# Redesigning a helical minibinder against a MarR regulator

The starting design is a 74-residue minibinder that lays two helices against its target, a DNA-binding MarR family transcriptional regulator from Eubacteriales.

Target sequence: MAKREKLIEFDTLLQELFKSNNCQLKELLHDLVTPTQFFLLKLIATKESCKAADIAHILDISPSAATTILDRLCKNGWVERDRSDKDRRIVWLKVTESGKTLLSDIEAKRFKLLVSQFDNITAEEIERTCEVFKKILKRR

Starting design: QTIRERLEEIAATLERQAARVVRELILRDLAGDESEDAEAAMARNEESSDTLLNLMGAVEFLKRIADEERAANQ

The two are predicted to dock like this:
């Protein structure tokens, strides 16, 4: 009985927490970068080597659609292209220093918001919470 | 299958779902469908953007836990 009621409460609070964090991130991104641009920047930044064709393949879009969205990232100064000398069909993508700074600034602001949410929560409470999530995420 | 491997597998699945949402947002933007009610189009794009941000957050969370698991095993 009591455990079932606590699980219902947990589910409700978890949904409320995710919704609150999503709203905060949307406000953070407003006027800086669209969610799509944010995804693409992170994708290009995290790949060891990224071709324009990789973007088209990962997103399952035409090469022309991929070129159009990448043009917008390049126009903003966040991504640069480098056509391969060995194979002119290959166009390498690299996040510029401006793009890296944008991503770093967003992540720093996200972390600052996270810290403010945990202002009254001890490190021990955070550790216990992490241990609970690890149990939930185990197989079964 | 280890806990780290399971976490990475789930993160990869969510990442593919995020890519599908991005695909839909891009295709809507490029299509410029004039027959759709502008208010309805804005609501659908807002819902898709919310879904994308939720998926990206979940992926980052799972990857961080997986990295902590790898470090703990060294």
């Amino acid at each position: 009985m009591a455990k079932r009621e606590k699980l219902i409460e947990f589910d409700t609070l978890l949904q409320e927490l995710f919704k609150s964090n999503n709203c905060q991130l949307k406000e953070l991104l407003h006027d800086l970068v669209t969610p799509t641009q944010f995804f693409l920047l992170k994708l290009i930044a995290t790949k060891e080597s990224c071709k324009a064709a990789d973007i088209a393949h990962i997103l399952d879009i035409s090469p022309s659609a991929a070129t159009t969205i990448l043009d917008r990232l390049c126009k903003n100064g966040w991504v640069e292209r480098d056509r391969s000398d060995k194979d002119r069909r290959i166009v390498w993508l690299k996040v510029t220093e401006s793009g890296k700074t944008l991503l770093s600034d967003i992540e720093a602001k996200r972390f600052k918001l996270l810290v403010s949410q945990f202002d009254n929560i001890t490190a021990e409470e955070i550790e216990r919470t992490c241990e609970v999530f690890k149990k939930i995420l185990k197989r079964r | 299958q280890t806990i780290r491997e399971r976490l990475e597998e789930i993160a990869a699945t969510l990442e593919r779902q995020a890519a599908r949402v991005v695909r839909e947002l891009i295709l809507r933007d490029l299509a410029g469908d004039e027959s759709e009610d502008a208010e309805a189009a804005m609501a659908r794009n807002e819902e898709s953007s919310d879904t994308l941000l939720n998926l990206m957050g979940a992926v980052e969370f799972l990857k961080r836990i997986a990295d902590e698991e790898r470090a703990a095993n060294q």

Binder helix 1 meets the target's Phe39, Leu59 to Ile61, and Ile69. Helix 2 lies across the target's Leu25, Lys26, Pro35, Phe38 and Phe39. All structures and effects are computed, by comparing predicted interfaces, and none is measured. Each candidate changes the binder and is compared with the reference, the best design so far, which is initially the starting design.

## L7M + L52F

Q: What does L7M + L52F do?

A: It is predicted to be severely damaging. In the reference, Leu7 touches the target's Leu137, and Leu52 its Pro35 and Phe39. The candidate cannot be placed reliably, so contacts offer no explanation.

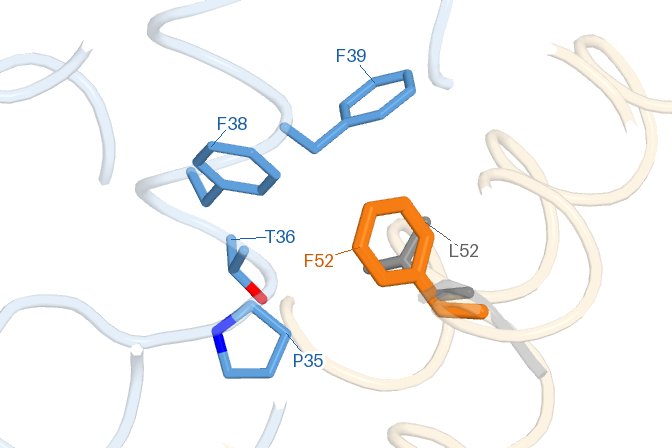
L52F (old side chain gray, new orange) beside target Pro35, Phe38 and Phe39 (blue). Here and below, any dashes link polar atoms that lie close in one sampled model; the discussion ignores those that don't recur across predictions.

## L25I + S49P

Q: How does L25I + S49P fare?

A: It is a far poorer predicted binder. Position 25 still grazes the target's Thr36, and position 49 still meets its Pro35. Proline lacks a backbone amide hydrogen and may disturb helix 2.

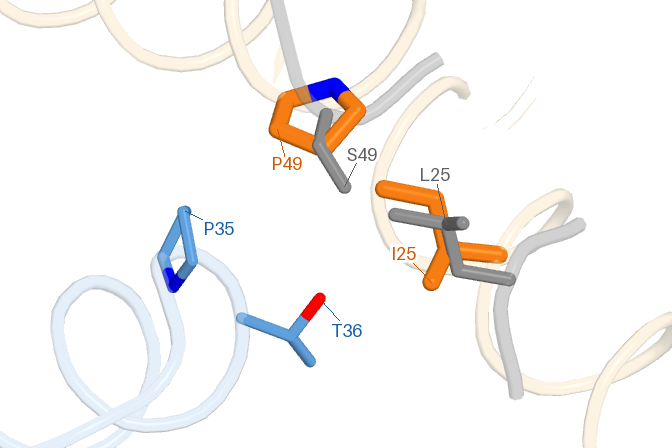
S49P and L25I near target Pro35 and Thr36.

## Q1W + A19Y

Q: What follows from Q1W + A19Y?

A: The pair is predicted to be deleterious. Position 1 stays out of contact. Tyr19 presses against the target's Phe39, Ile58 and Leu59, which alanine only brushes, but binder Arg23 loses Leu59. The ring may crowd its neighbor.

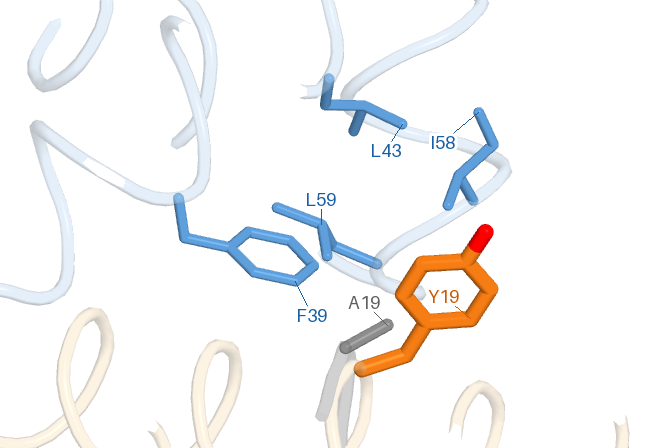
A19Y with target Phe39, Ile58 and Leu59.

## R23G + E46L

Q: What happens with R23G + E46L?

A: Binding is less likely, by the model. Glycine gives up Arg23's salt bridge and backbone hydrogen bond to the target's Asp60, while leucine drops Glu46's salt bridge to its Lys26. New nonpolar contacts from binder Ala19 and Leu27 apparently do not compensate.

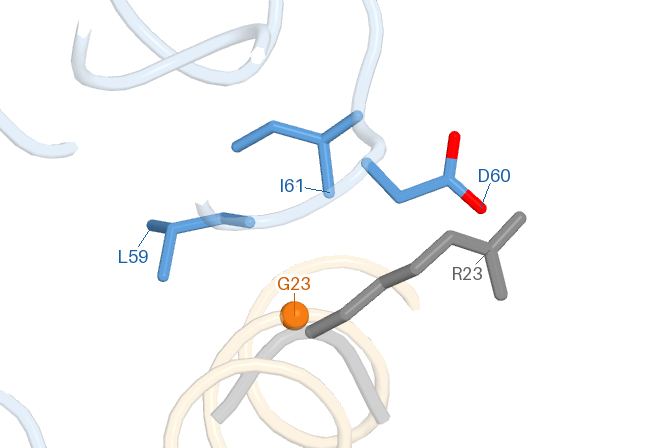
R23G beside target Leu59, Asp60 and Ile61.

## R23Y + L30N

Q: And R23Y + L30N?

A: This candidate is much less likely to bind, by the model, and its placement is uncertain. Tyrosine lacks arginine's positive charge for the target's Asp60, and polar asparagine may suit the target's Ala65 and Thr68 less well than Leu30 does.

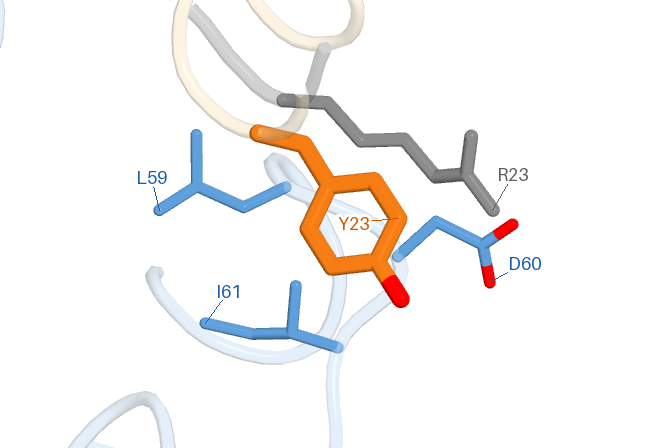
R23Y with target Leu59, Asp60 and Ile61.

## R23L + E68R

Q: Does R23L + E68R help or hurt?

A: It is predicted to be strongly deleterious, and no trustworthy arrangement emerges. Binder Glu68 has no steady target partner in the reference, so suspicion falls on losing Arg23, although that change is never tested alone.

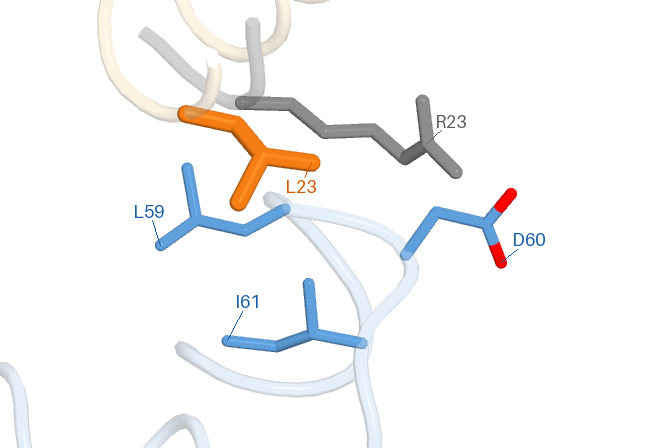
R23L next to target Leu59, Asp60 and Ile61.

## F61Y + L62F

Q: What is the effect of F61Y + L62F?

A: It is predicted to be neutral, and the reference stays. Neither original residue holds a target contact. Afterwards Tyr61 merely skims the target's Phe133, so both positions seem peripheral.

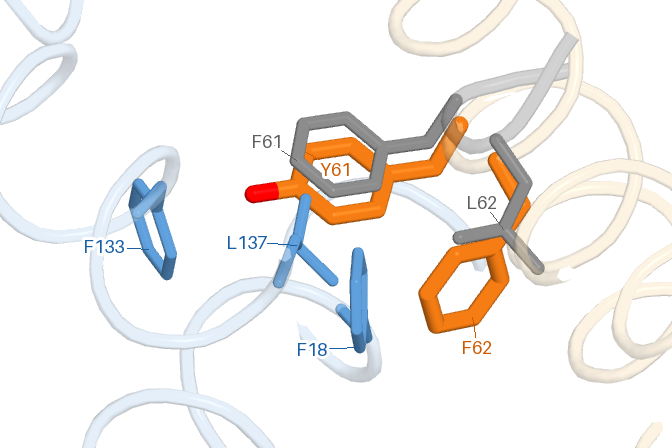
F61Y and L62F with target Phe18, Phe133 and Leu137.

## A18V + S49T

Q: How does A18V + S49T compare?

A: It is a much poorer predicted binder. Val18 still meets the target's Phe39 and Thr49 its Pro35, but binder Arg23 loses its salt bridge and Leu53 loses Pro35. Both new residues are beta-branched, which may strain these helices or shift their seating.

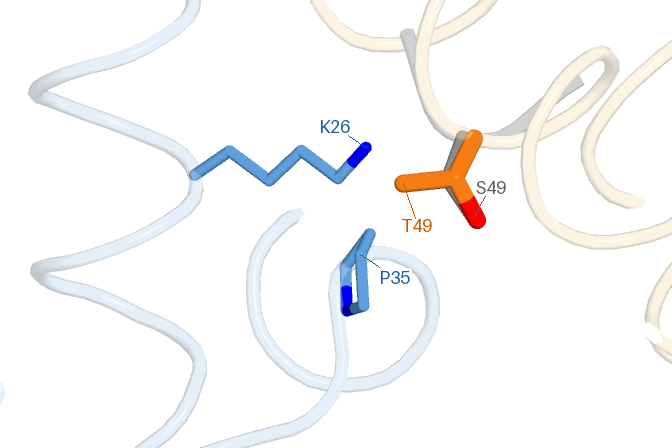
S49T near target Lys26 and Pro35.

## A19F + L25Y

Q: What comes of A19F + L25Y?

A: The changes are predicted to be highly damaging. Phe19 gains contact with the target's Phe39, Ile58 and Leu59, and Tyr25 with its Thr36, which binder Ile26 loses. As with Tyr19, added bulk may displace existing contacts.

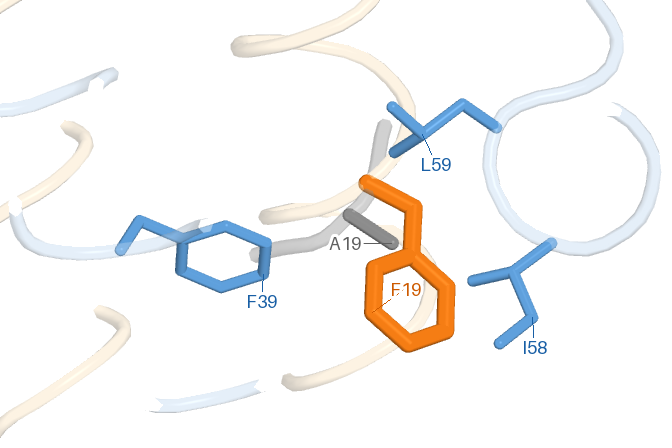
A19F with target Phe39, Ile58 and Leu59.

## D50Y + L53M

Q: Where does D50Y + L53M lead?

A: To a poorer predicted binder. Tyr50 trades aspartate's salt bridge with the target's Lys26 for contacts with Lys19 and Asn22. Met53 keeps the target's Leu25 and reaches Leu29, but leaves Lys26 and Pro35. Either loss could matter.

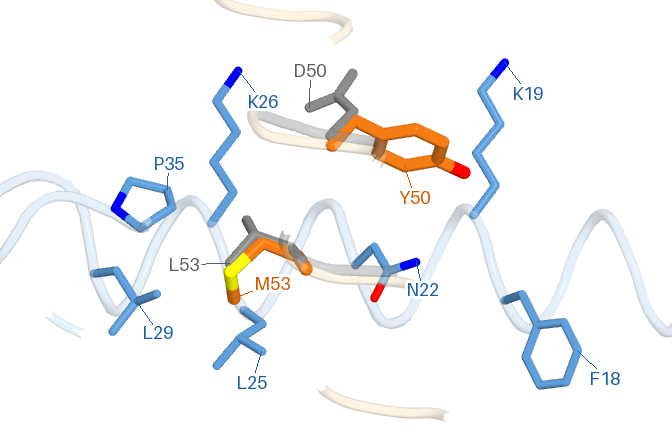
L53M and D50Y among target Asn22, Leu25, Lys26 and Pro35.

## L27K + M56F

Q: What about L27K + M56F?

A: Binding becomes far less likely, by the model. Lys27 loses leucine's faint touch on the target's Ile61. Phe56 keeps the target's Phe38 but exchanges Phe39 for Lys42, suggesting that flexible methionine fits this aromatic patch better.

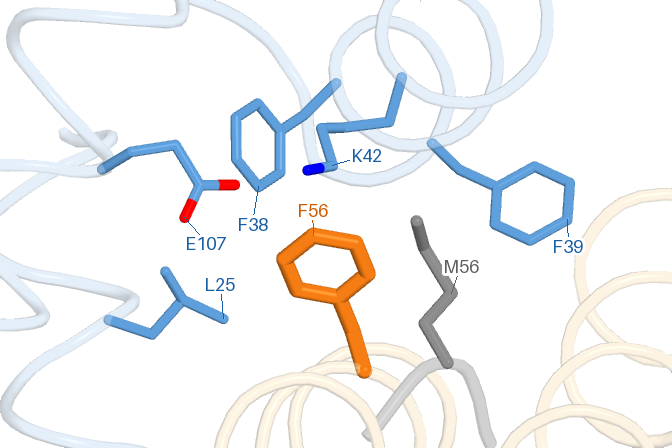
M56F beside target Phe38, Phe39 and Lys42.

## E46I + L53I

Q: How does the model judge E46I + L53I?

A: The pair is predicted to be deleterious. Ile46 cannot form glutamate's salt bridge to the target's Lys26, and Ile53 exchanges the target's Leu25 for Asn22. Lost charge, altered shape or both may be responsible.

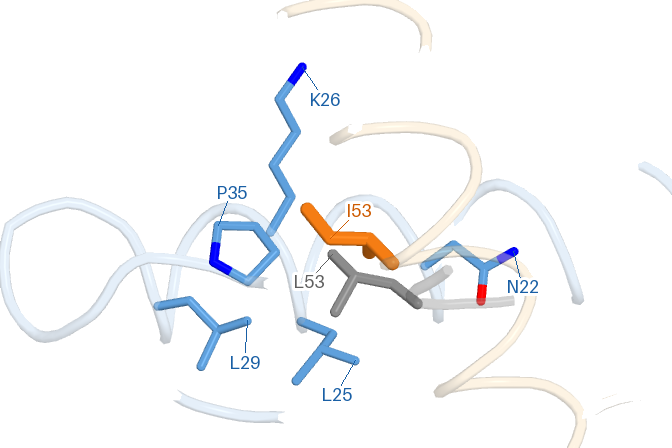
L53I with target Asn22, Leu25, Lys26 and Pro35.

## S49Q + G57Q

Q: What does S49Q + G57Q do?

A: It is a better predicted binder and becomes the reference. Gln49 keeps the target's Pro35. Where glycine only grazes the target's Arg110, Gln57 hydrogen-bonds to Asn22 and rests against Leu25. Binder Asn54 also bonds to Asn22, and Glu60 pairs with Arg110. Glutamine suits helices, so either change may contribute.

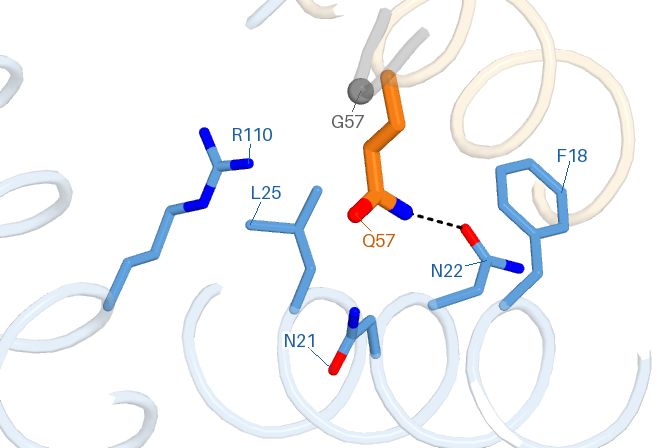
G57Q near target Asn22, Leu25 and Arg110.

## D50E + N54D

Q: How does D50E + N54D fare?

A: It is predicted to be tolerated, without gain, and is not kept. Glu50 preserves the salt bridge to the target's Lys26. Asp54 still hydrogen-bonds to the target's Asn22, though asparagine's backbone bond and close fit there disappear.

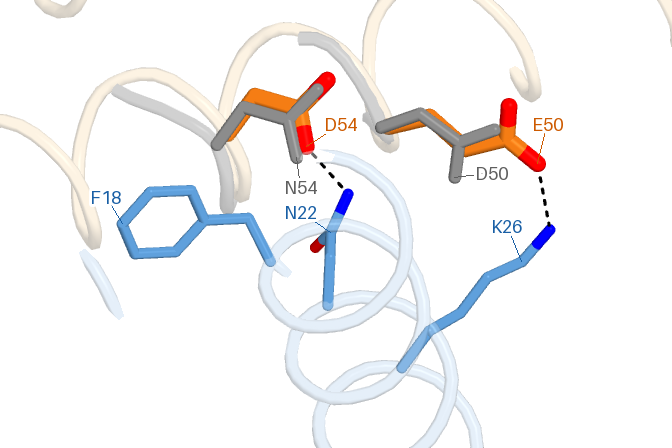
D50E and N54D with target Asn22 and Lys26.

## I26G + E46Q

Q: What follows from I26G + E46Q?

A: A far poorer predicted binder. Ile26 sits against the target's Thr36 and Ile69, whereas glycine scarcely reaches Ile69 and may loosen the helix. Uncharged Gln46 forfeits the salt bridge to the target's Lys26.

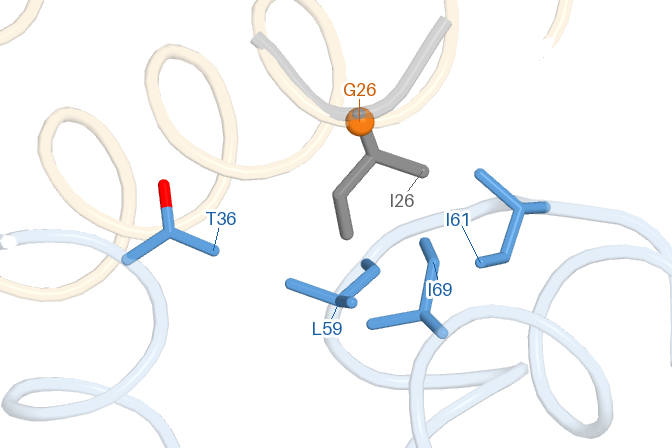
I26G among target Thr36, Ile61 and Ile69.

## R4A + N54L

Q: And R4A + N54L?

A: The pair is predicted to be advantageous and is carried forward. Position 4 has no steady contact either way. Leu54 loses a side-chain hydrogen bond to the target's Asn22 but keeps the backbone bond and close fit, while binder Asp50 adds its own backbone bond there. Leucine's preference for helices may help, though its effect is not isolated.

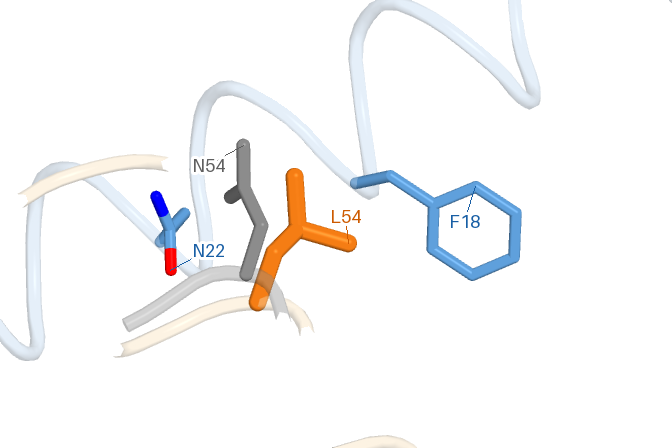
N54L beside target Phe18 and Asn22.

## V22A + K63N

Q: What is the effect of V22A + K63N?

A: It is predicted to be neutral, leaving the reference in place. Position 63 stays out of contact. Ala22 keeps the target's Phe39 but loses Leu59, and binder Arg23 loses its salt bridge. New contacts, from binder Ala19 to Phe39 and Met56 to Lys42, may offset this.

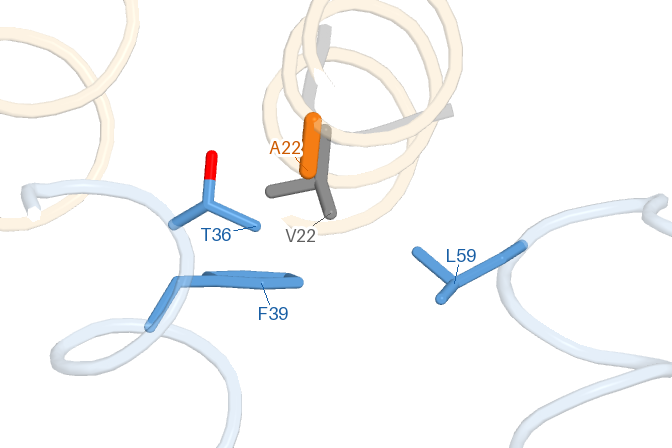
V22A with target Thr36, Phe39 and Leu59.

## What this target wants

The best design carries R4A + S49Q + N54L + G57Q. It is a far better predicted binder than the start, with a confidently modelled interface.

Final design: QTIAERLEEIAATLERQAARVVRELILRDLAGDESEDAEAAMARNEESQDTLLLLMQAVEFLKRIADEERAANQ

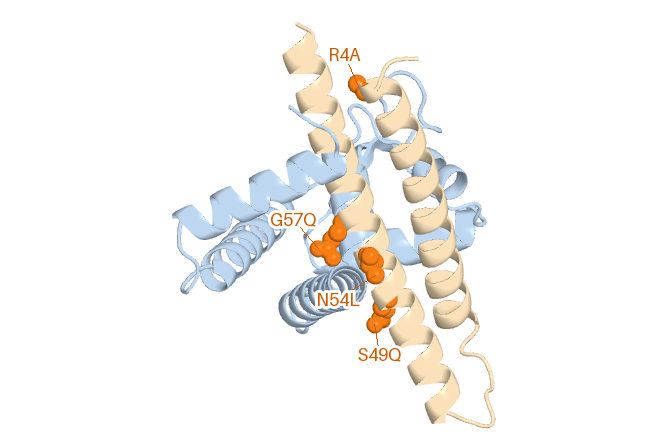
The final complex, with the target pale blue, the binder pale orange and changed side chains as orange spheres.

Because changes come in pairs, individual preferences are inferences. The predictions favor a nonpolar center: binder Ala18, Val22, Leu52 and Met56 around the target's Phe39, Leu53 against its Leu25 and Pro35, Ile26 against Thr36 and Ile69, and Leu30 against Ala65 and Thr68.

Around that center they favor complementary charges, with acids at binder positions 46 and 50 for the target's Lys26, and Arg23 for its Asp60 and the flanking nonpolar residues, though that salt bridge itself can be lost without predicted cost. Binder Asp29 also pairs with the target's Arg72, and Glu60 with Lys42 and Arg110, despite the nearby like charge of Glu107. Along helix 2 they favor helix-friendly residues: Gln49 by the target's Pro35, and Leu54 and Gln57 by its Asn22.

The predictions weigh against aromatic rings at binder positions 19, 52 and 56, proline or threonine at 49, glycine at 26, replacing Leu53, and removing the charge at 23, 46 or 50.